The starting design is an antibody Fv that sits against a largely helical face of a DUF302 domain-containing protein from Gemella. All structures and outcomes here come from a structure prediction model, so effects on binding are plausible estimates rather than measurements.

Target sequence: MEKYLINDEFVNVKSRIEEYLEKNNIHQFLNINQGEYAKNVDLELEDIQYVIFGNPKVGTLLMQDDLYLSFNLPLKLLLIKREDKTEVLYEKPTSWLKEDHSDRIKEILPKMDNLYLDIIKHLEA

Starting design: VH: QVQLVESGGGLVQPGGSLRLSCAASGFTISDDGLSWVRQAPGKGLEWVSAITYYSDETYYADSVKGRFTISRDNSKNTLYLQMNSLRAEDTAVYYCARVLMNYIELWGMDVWGQGTLVTVSS VL: QSALTQPASVSGSPGQSITISCTGTSSDVGEYDDVSWYQQHPGKAPKLMIYGDDERPSGVSNRFSGSKSGNTASLTISGLQAGDEADYYCSSHNFLKDTTVFGTGTKVEIK

Modelled complex:
């Protein structure tokens, strides 16, 4: 599990990720706001949010070759509010590799690692 | 407004070396993919090399692998192509181009320079 | 290195429509390979006319349209005008191989 502490507020980090995805034509499937769910049952929780994203064509190619990658896909970032900063967490897609995976999976997963690194670079800039 | 300008072309003997430059203005070179494309006199377009905006990964056509090196200098907003072990078949006008891409898709090359001529001859 | 196959030339009369084909293998021009088209007038740099198989950049006339079916991409120019006389190149990018190839080029003539 990769973890980065971004020196920017939770709302700003969330917005910057969404803008990055839009600019790069990467589909946003869903946002899951755990803090909002906690409020709905009258409990306190720090702001915690999944941003769930990807390219449906790419995900489909991966899952055609290994249906169990559907447990790991779509791609996601976890955001956690830390006072005036934001933790950003993700699982490295190449950590899903197996020796018997197709050449297609072995080619695509490193590119997804690079996507995450570029998002972090964007947030730290 | 957005512009690419190549320079550094010229006459060189077989086996020689030459470095091409591509100066960008109107955009930040580190934010976009970039490519070199060449065109021999009277012939069609041939892709040569590309560099990604993320992680600076580089790619080359088989015809130039091991002889050409693409790079960029973000402080000068300039793309380079180092060409070594030049051959007669490398004679061409060399264009640099901005690539519309994301981490996996490449849609096309939307901004092109005017080209610089490289002639490899005895 | 392989190139995508295009007809050497295509001609049409002013106001007519023409179609330029671009054919490769499934590894060059398939469902997952993005195709783009470029117009090049003599002595000039190429200009992007179509990207992502069928998208037009801002400032490109809607007389230009792209499509892809099987291993063949097509550029259609409707309402031919004298200014359309140029060389046209297709290009495909294979993201699994990280390679780009251009077509052999097509000269469009107005007769």
């Amino acid at each position: 599990m990769e973890k980065y502490l971004i020196n920017d507020e939770f709302v700003n980090v969330k917005s910057r990720i969404e803008e990055y995805l839009e600019k790069n034509n990467i589909h946003q499937f869903l946002n899951i706001n755990q803090g909002e769910y906690a409020k709905n049952v009258d409990l306190e929780l720090e702001d915690i949010q999944y941003v769930i994203f990807g390219n449906p064509k790419v995900g489909t190619l991966l899952m055609q070759d290994d249906l169990y990658l559907s447990f790991n896909l779509p791609l996601k970032l976890l955001l956690i509010k830390r006072e005036d900063k934001t933790e950003v967490l993700y699982e490295k897609p190449t950590s899903w590799l197996k020796e018997d995976h197709s050449d297609r999976i072995k080619e695509i997963l490193p590119k997804m690692d690079n996507l995450y690194l570029d998002i972090i670079k964007h947030l730290e800039a | 407004q957005v512009q690419l300008v190549e320079s550094g072309g010229g006459l060189v003997q077989p086996g020689g070396s030459l470095r091409l430059s591509c100066a960008a203005s109107g955009f930040t070179i580190s934010d976009d993919g970039l490519s070199w494309v060449r065109q021999a006199p009277g012939k069609g377009l041939e892709w040569v090399s590309a560099i990604t905006y993320y992680s600076d990964e580089t790619y080359y056509a088989d015809s130039v692998k091991g002889r050409f090196t693409i790079s960029r200098d973000n402080s000068k907003n300039t793309l380079y192509l180092q060409m070594n072990s030049l051959r007669a078949e490398d004679t061409a006008v060399y264009y640099c181009a901005r690539v519309l891409m994301n981490y996996i898709e490449l849609w096309g090359m939307d901004v092109w320079g005017q080209g610089t001529l490289v002639t490899v001859s005895s | 290195q392989s190139a995508l196959t295009q007809p050497a030339s295509v001609s049409g009369s002013p106001g007519q429509s023409i179609t330029i084909s671009c054919t490769g293998t499934s590894s060059d021009v398939g469902e997952y390979d993005d195709v783009s088209w470029y117009q090049q007038h003599p002595g000039k740099a190429p200009k992007l006319m179509i990207y992502g198989d069928d998208e037009r950049p801002s400032g490109v006339s809607n007389r230009f349209s792209g499509s892809k079916s099987g291993n063949t991409a097509s550029l259609t120019i409707s309402g031919l005008q004298a200014g359309d006389e140029a060389d046209y190149y297709c290009s495909s990018h294979n993201f699994l191989k990280d390679t780009t190839v251009f077509g052999t080029g097509t000269k469009v003539e107005i007769k």

Binder residues carry the prefix H: or L: for the heavy or light chain, and target residues carry none. Numbering is sequential along each chain.

In CDR-H3, H:Y103 lies against I26, K111, M112 and L115, while H:I104 meets V58 and K111. In CDR-H2, H:Y53, H:Y54 and H:E57 together reach N24, N114 and D118. The light chain covers L61, R104 and I108 and forms a salt bridge to K111. Each mutant is built on and compared with the working design, the best so far.

The mutant H:Y54L/L:D98E scores far below the starting design. H:Y54 originally rests on N114 and D118, and L:D98 pairs with K111 close to the like-charged E107. The mutant cannot be placed reliably on the target, so the effects of losing the ring and lengthening the acid remain unresolved.

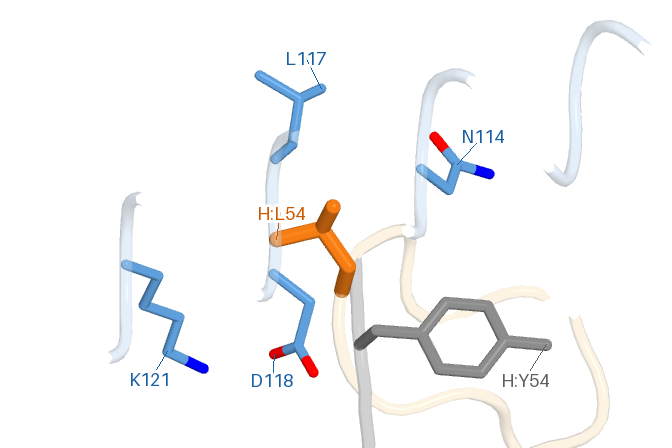
H:Y54L is shown near N114, L117, D118 and K121, with the old side chain gray, the new one orange and target residues blue. Here and below, any dashes link polar atoms that lie close in one sampled model; only those that persist from model to model count as bonds in the text.

H:E57Q/L:E31N scores about level with the working design and is not kept. The hydrogen bond from H:E57 to N114 gives way to a glancing contact, and L:N31 loses the faint contact that L:E31 makes with K57. Neither negative charge appears essential here.

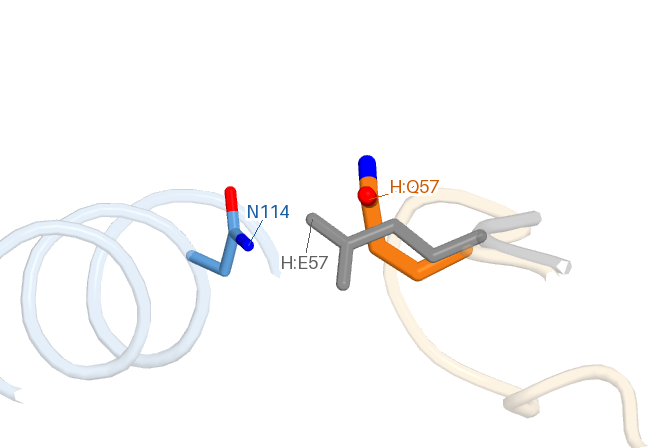
H:E57Q is shown beside target N114.

With H:Y53N/H:E105Q/L:D98E, the Fv scores far below the working design. Before the edits, H:Y53 hydrogen-bonds to N24 and leans on D118, H:E105 grazes N25 and N55, and L:D98 pairs with K111. No dependable pose emerges afterward, and this mutant alone cannot apportion the loss.

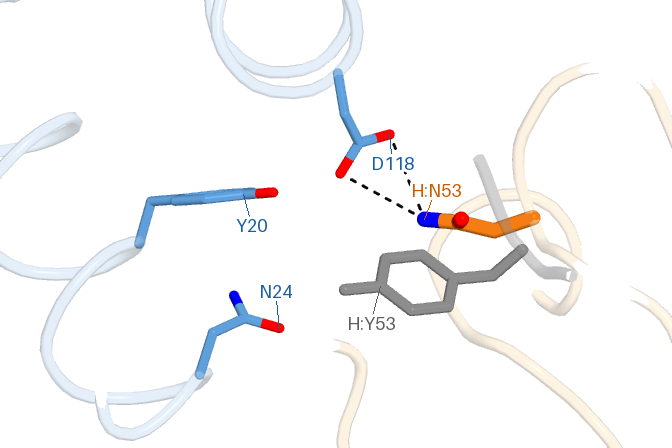
H:Y53N is shown with target Y20, N24 and D118.

H:Y53N on its own also scores far below the working design. Its placement is again uncertain, so this edit could suffice to explain the preceding result. Asparagine can form hydrogen bonds, but is probably too short to span N24 and D118 as tyrosine does.

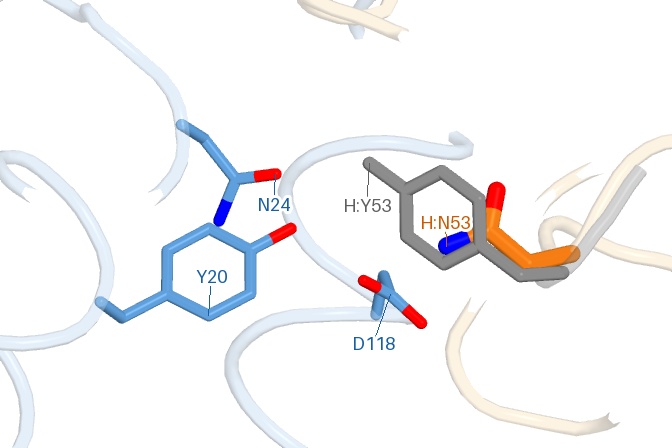
The single edit H:Y53N is shown near target Y20, N24 and D118.

H:Y103F scores above the working design and replaces it. The ring keeps I26, M112 and L115, leaves K111, and adds N55, V58 and L75. Removing the hydroxyl plausibly lets it settle into this mostly nonpolar pocket without burying a polar group. Its backbone now hydrogen-bonds to the backbone of N24, while H:N102 loses its own bond there. Nearby, H:Y53 gains packing against N24, and K23 gains a backbone hydrogen bond from H:D31 and a salt bridge with H:D32.

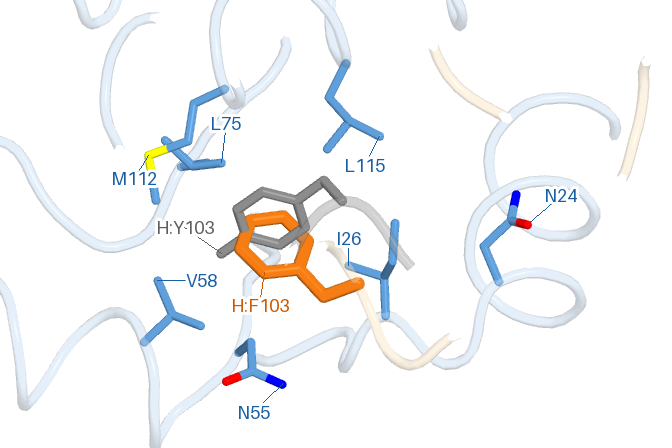
H:Y103F is shown among target N24, I26, N55, V58, L75, M112 and L115, with the old binder laid onto the new pose.

The mutant H:Y54T/H:I104V scores far below this new working design. H:Y54 had covered K111, N114, L115 and D118, and H:I104 had met V58 and K111, but the mutant has no trustworthy pose. Both side chains shrink, so lost packing at either site is a likely cause.

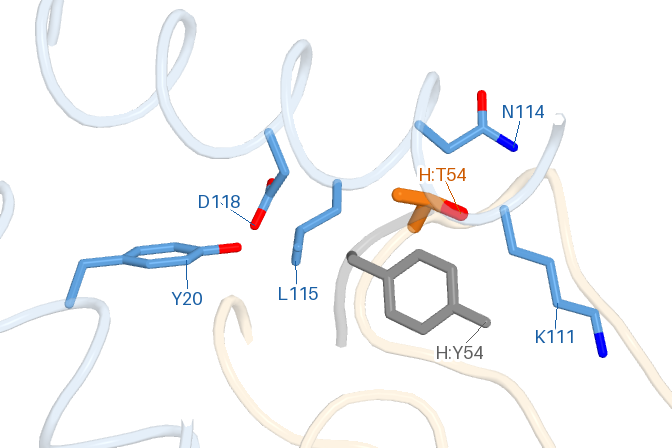
H:Y54T is shown near target Y20, K111, N114, L115 and D118, with the mutant laid onto the earlier pose.

H:E57T scores below the working design. Glutamate hydrogen-bonds to N114, whereas threonine makes no lasting contact with the target. Since glutamine also gave up that bond in an earlier mutant without evident cost, side-chain length or shape may matter more than the bond itself.

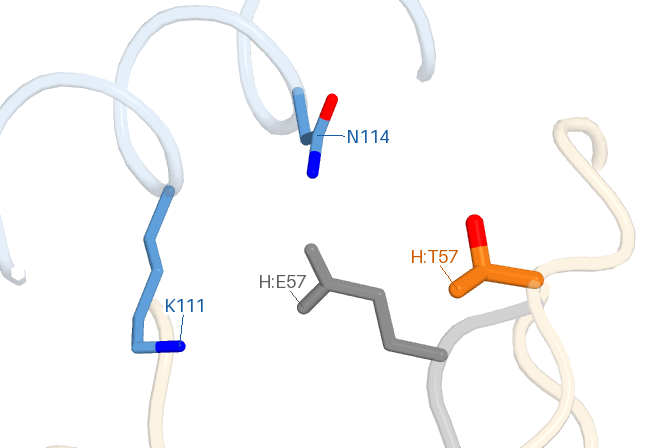
H:E57T is shown with target K111 and N114.

At the same position, H:E57H scores below the working design too. Histidine only brushes N114. H:Y53 gains contact with Y20 and a hydrogen bond to N24 but loses L115, and H:Y54 loses K111 and L115. The ring may therefore disturb how the neighboring tyrosines sit.

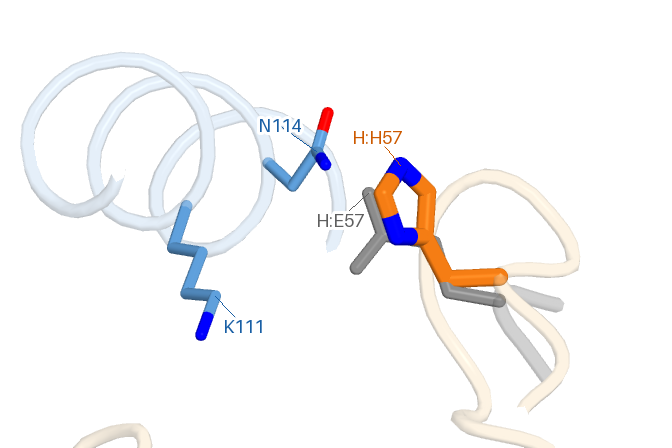
H:E57H is shown beside target K111 and N114.

Combining H:E57L/H:I104T/L:D98G gives a score far below the working design's. The edits remove a hydrogen-bond partner of N114, put a polar group where isoleucine meets V58, and delete the salt bridge to K111. Any of these could contribute, and there is no reliable pose to distinguish them.

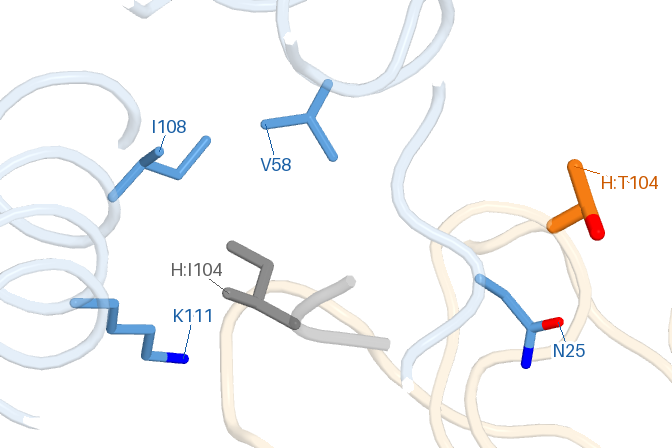
H:I104T is shown near target N25, V58, I108 and K111, with the mutant laid onto the earlier pose.

H:I104Y/L:F95K scores far below the working design. L:F95 normally rests on L61 and I108 and makes a backbone hydrogen bond to K111, which H:I104 also touches. The new contacts are uncertain, but tyrosine may crowd the isoleucine's site, and lysine would bring a charge to a hydrophobic patch.

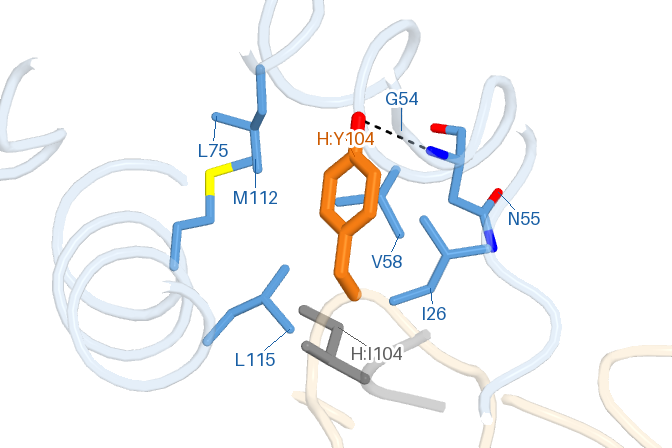
H:I104Y is shown with target I26, G54, N55, V58, L75, M112 and L115.

The single edit L:D34L leaves the Fv scoring far below the working design. It removes a salt bridge to K57, and no well-defined complex is predicted. Leucine cannot pair with lysine, which suggests that this site needs a polar, preferably acidic, partner.

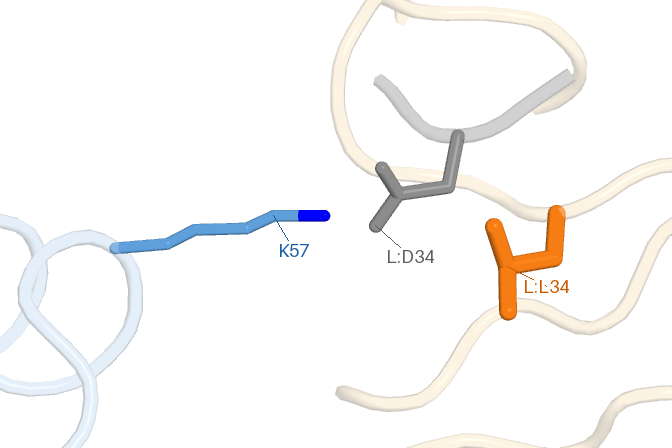
L:D34L is shown beside target K57.

H:I104L/L:D33S scores far below the working design. Leucine keeps V58 and K111 and adds I108, while L:S33 skims K57 much as the aspartate does. Hydrogen bonds appear elsewhere to N25, N55 and R104, but H:Y53 loses L115, and H:Y54 loses K111 and L115. Looser CDR-H2 packing may contribute, though the contacts do not readily explain so large a drop.

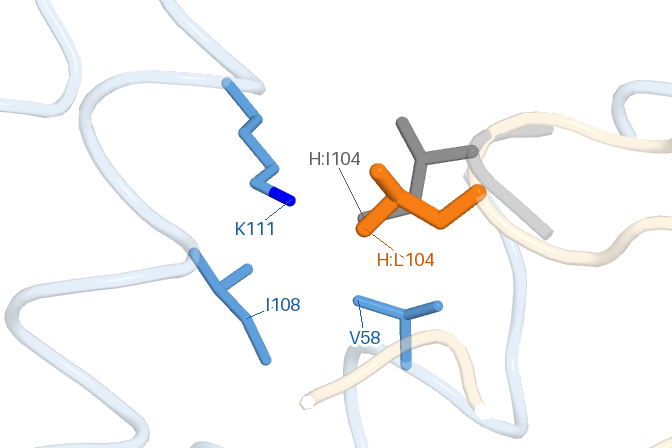
H:I104L is shown among target V58, I108 and K111.

L:G30E/L:T100V scores above the working design, and both edits are carried forward. Neither position touches the target consistently before or after, and the one gain is packing of H:Y53 against Y20. An indirect effect on loop shape or overall charge is possible, but the contacts leave the cause open.

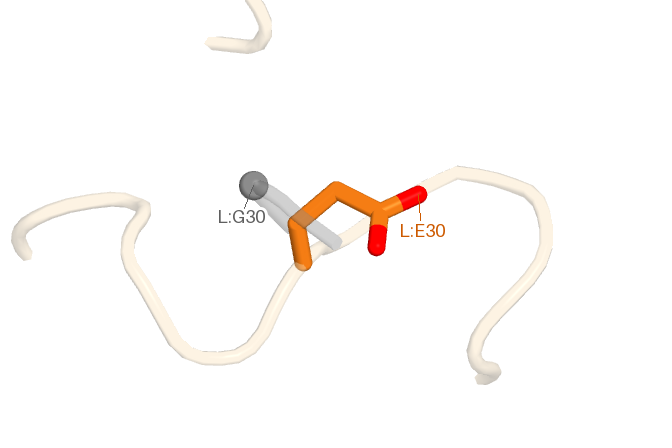
L:G30E is shown with no target residue close enough to draw.

The mutant H:Y54F/H:E57W scores far below the updated working design. Tryptophan trades the hydrogen bond to N114 for packing against P110, K111 and N114, while H:F54 retains only N114 from the tyrosine's broad footprint. The pose shifts: H:N102 and H:W107 engage N24, but H:D32 loses its salt bridge to K23 and H:Y53 leaves Y20 and N24. The added bulk, the missing hydroxyl or both may displace the loop.

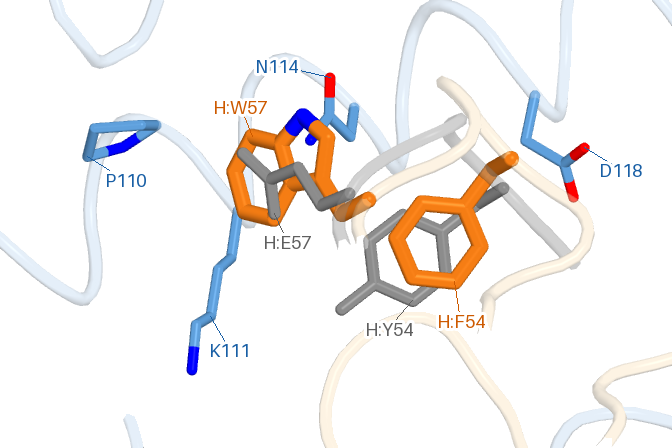
H:Y54F/H:E57W is shown near target P110, K111, N114 and D118, with the old binder laid onto the new pose.

L:E31D/L:L96V/L:D98N scores above the working design and is adopted. L:N98 hydrogen-bonds to both E107 and K111, replacing a salt bridge that held an acid near E107. L:V96 keeps R104 and E107 but releases I108, which H:I104 now reaches, and L:D31 remains without a stable contact. New hydrogen bonds join H:Y59 to K111 and L:Y32 to R104. Relief of charge repulsion is a plausible explanation, although no mutant isolates it.

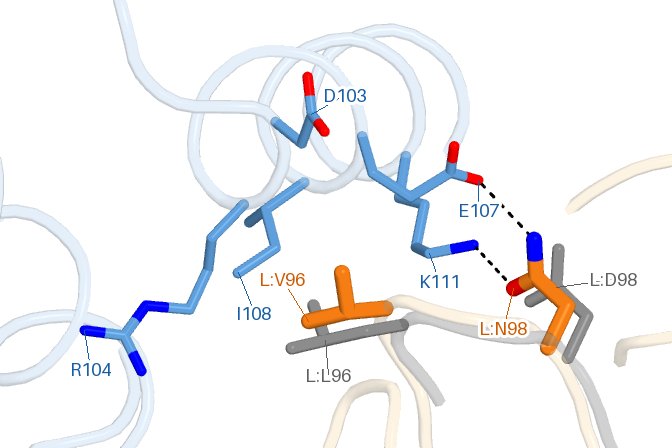
L:L96V/L:D98N is shown with target D103, R104, E107, I108 and K111.

The best design overall carries H:Y103F/L:G30E/L:E31D/L:L96V/L:D98N/L:T100V. It scores far above the start, and its interface is predicted with confidence.

Final design: VH: QVQLVESGGGLVQPGGSLRLSCAASGFTISDDGLSWVRQAPGKGLEWVSAITYYSDETYYADSVKGRFTISRDNSKNTLYLQMNSLRAEDTAVYYCARVLMNFIELWGMDVWGQGTLVTVSS VL: QSALTQPASVSGSPGQSITISCTGTSSDVEDYDDVSWYQQHPGKAPKLMIYGDDERPSGVSNRFSGSKSGNTASLTISGLQAGDEADYYCSSHNFVKNTVVFGTGTKVEIK

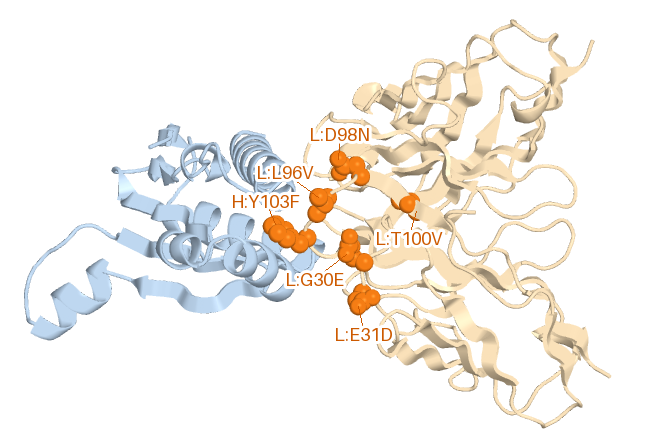
The whole final complex is shown with the target pale blue, the binder pale orange and side chains that differ from the start as orange spheres.

Against this target, the predictions favor a hydrophobic center with well-matched polar groups around it. Single edits support phenylalanine at H:103 in the pocket lined by I26, V58, M112 and L115, tyrosine at H:53 beside N24, and aspartate at L:34 facing K57. Combined edits give less direct support for tyrosine at H:54 along the helix from K111 to D118, isoleucine at H:104 against V58, and phenylalanine at L:95 over L61 and I108. They also point to a neutral amide at L:98, between the oppositely charged E107 and K111.

At H:57, glutamate or glutamine appears preferable to threonine or a ring. The predictions disfavor shrinking the CDR-H2 tyrosines, making L:34 hydrophobic or charging L:95, and every mutant that replaces H:I104, even conservatively, scores far lower. Extra contacts elsewhere are not expected to strengthen binding when the CDR-H2 tyrosines lose their packing.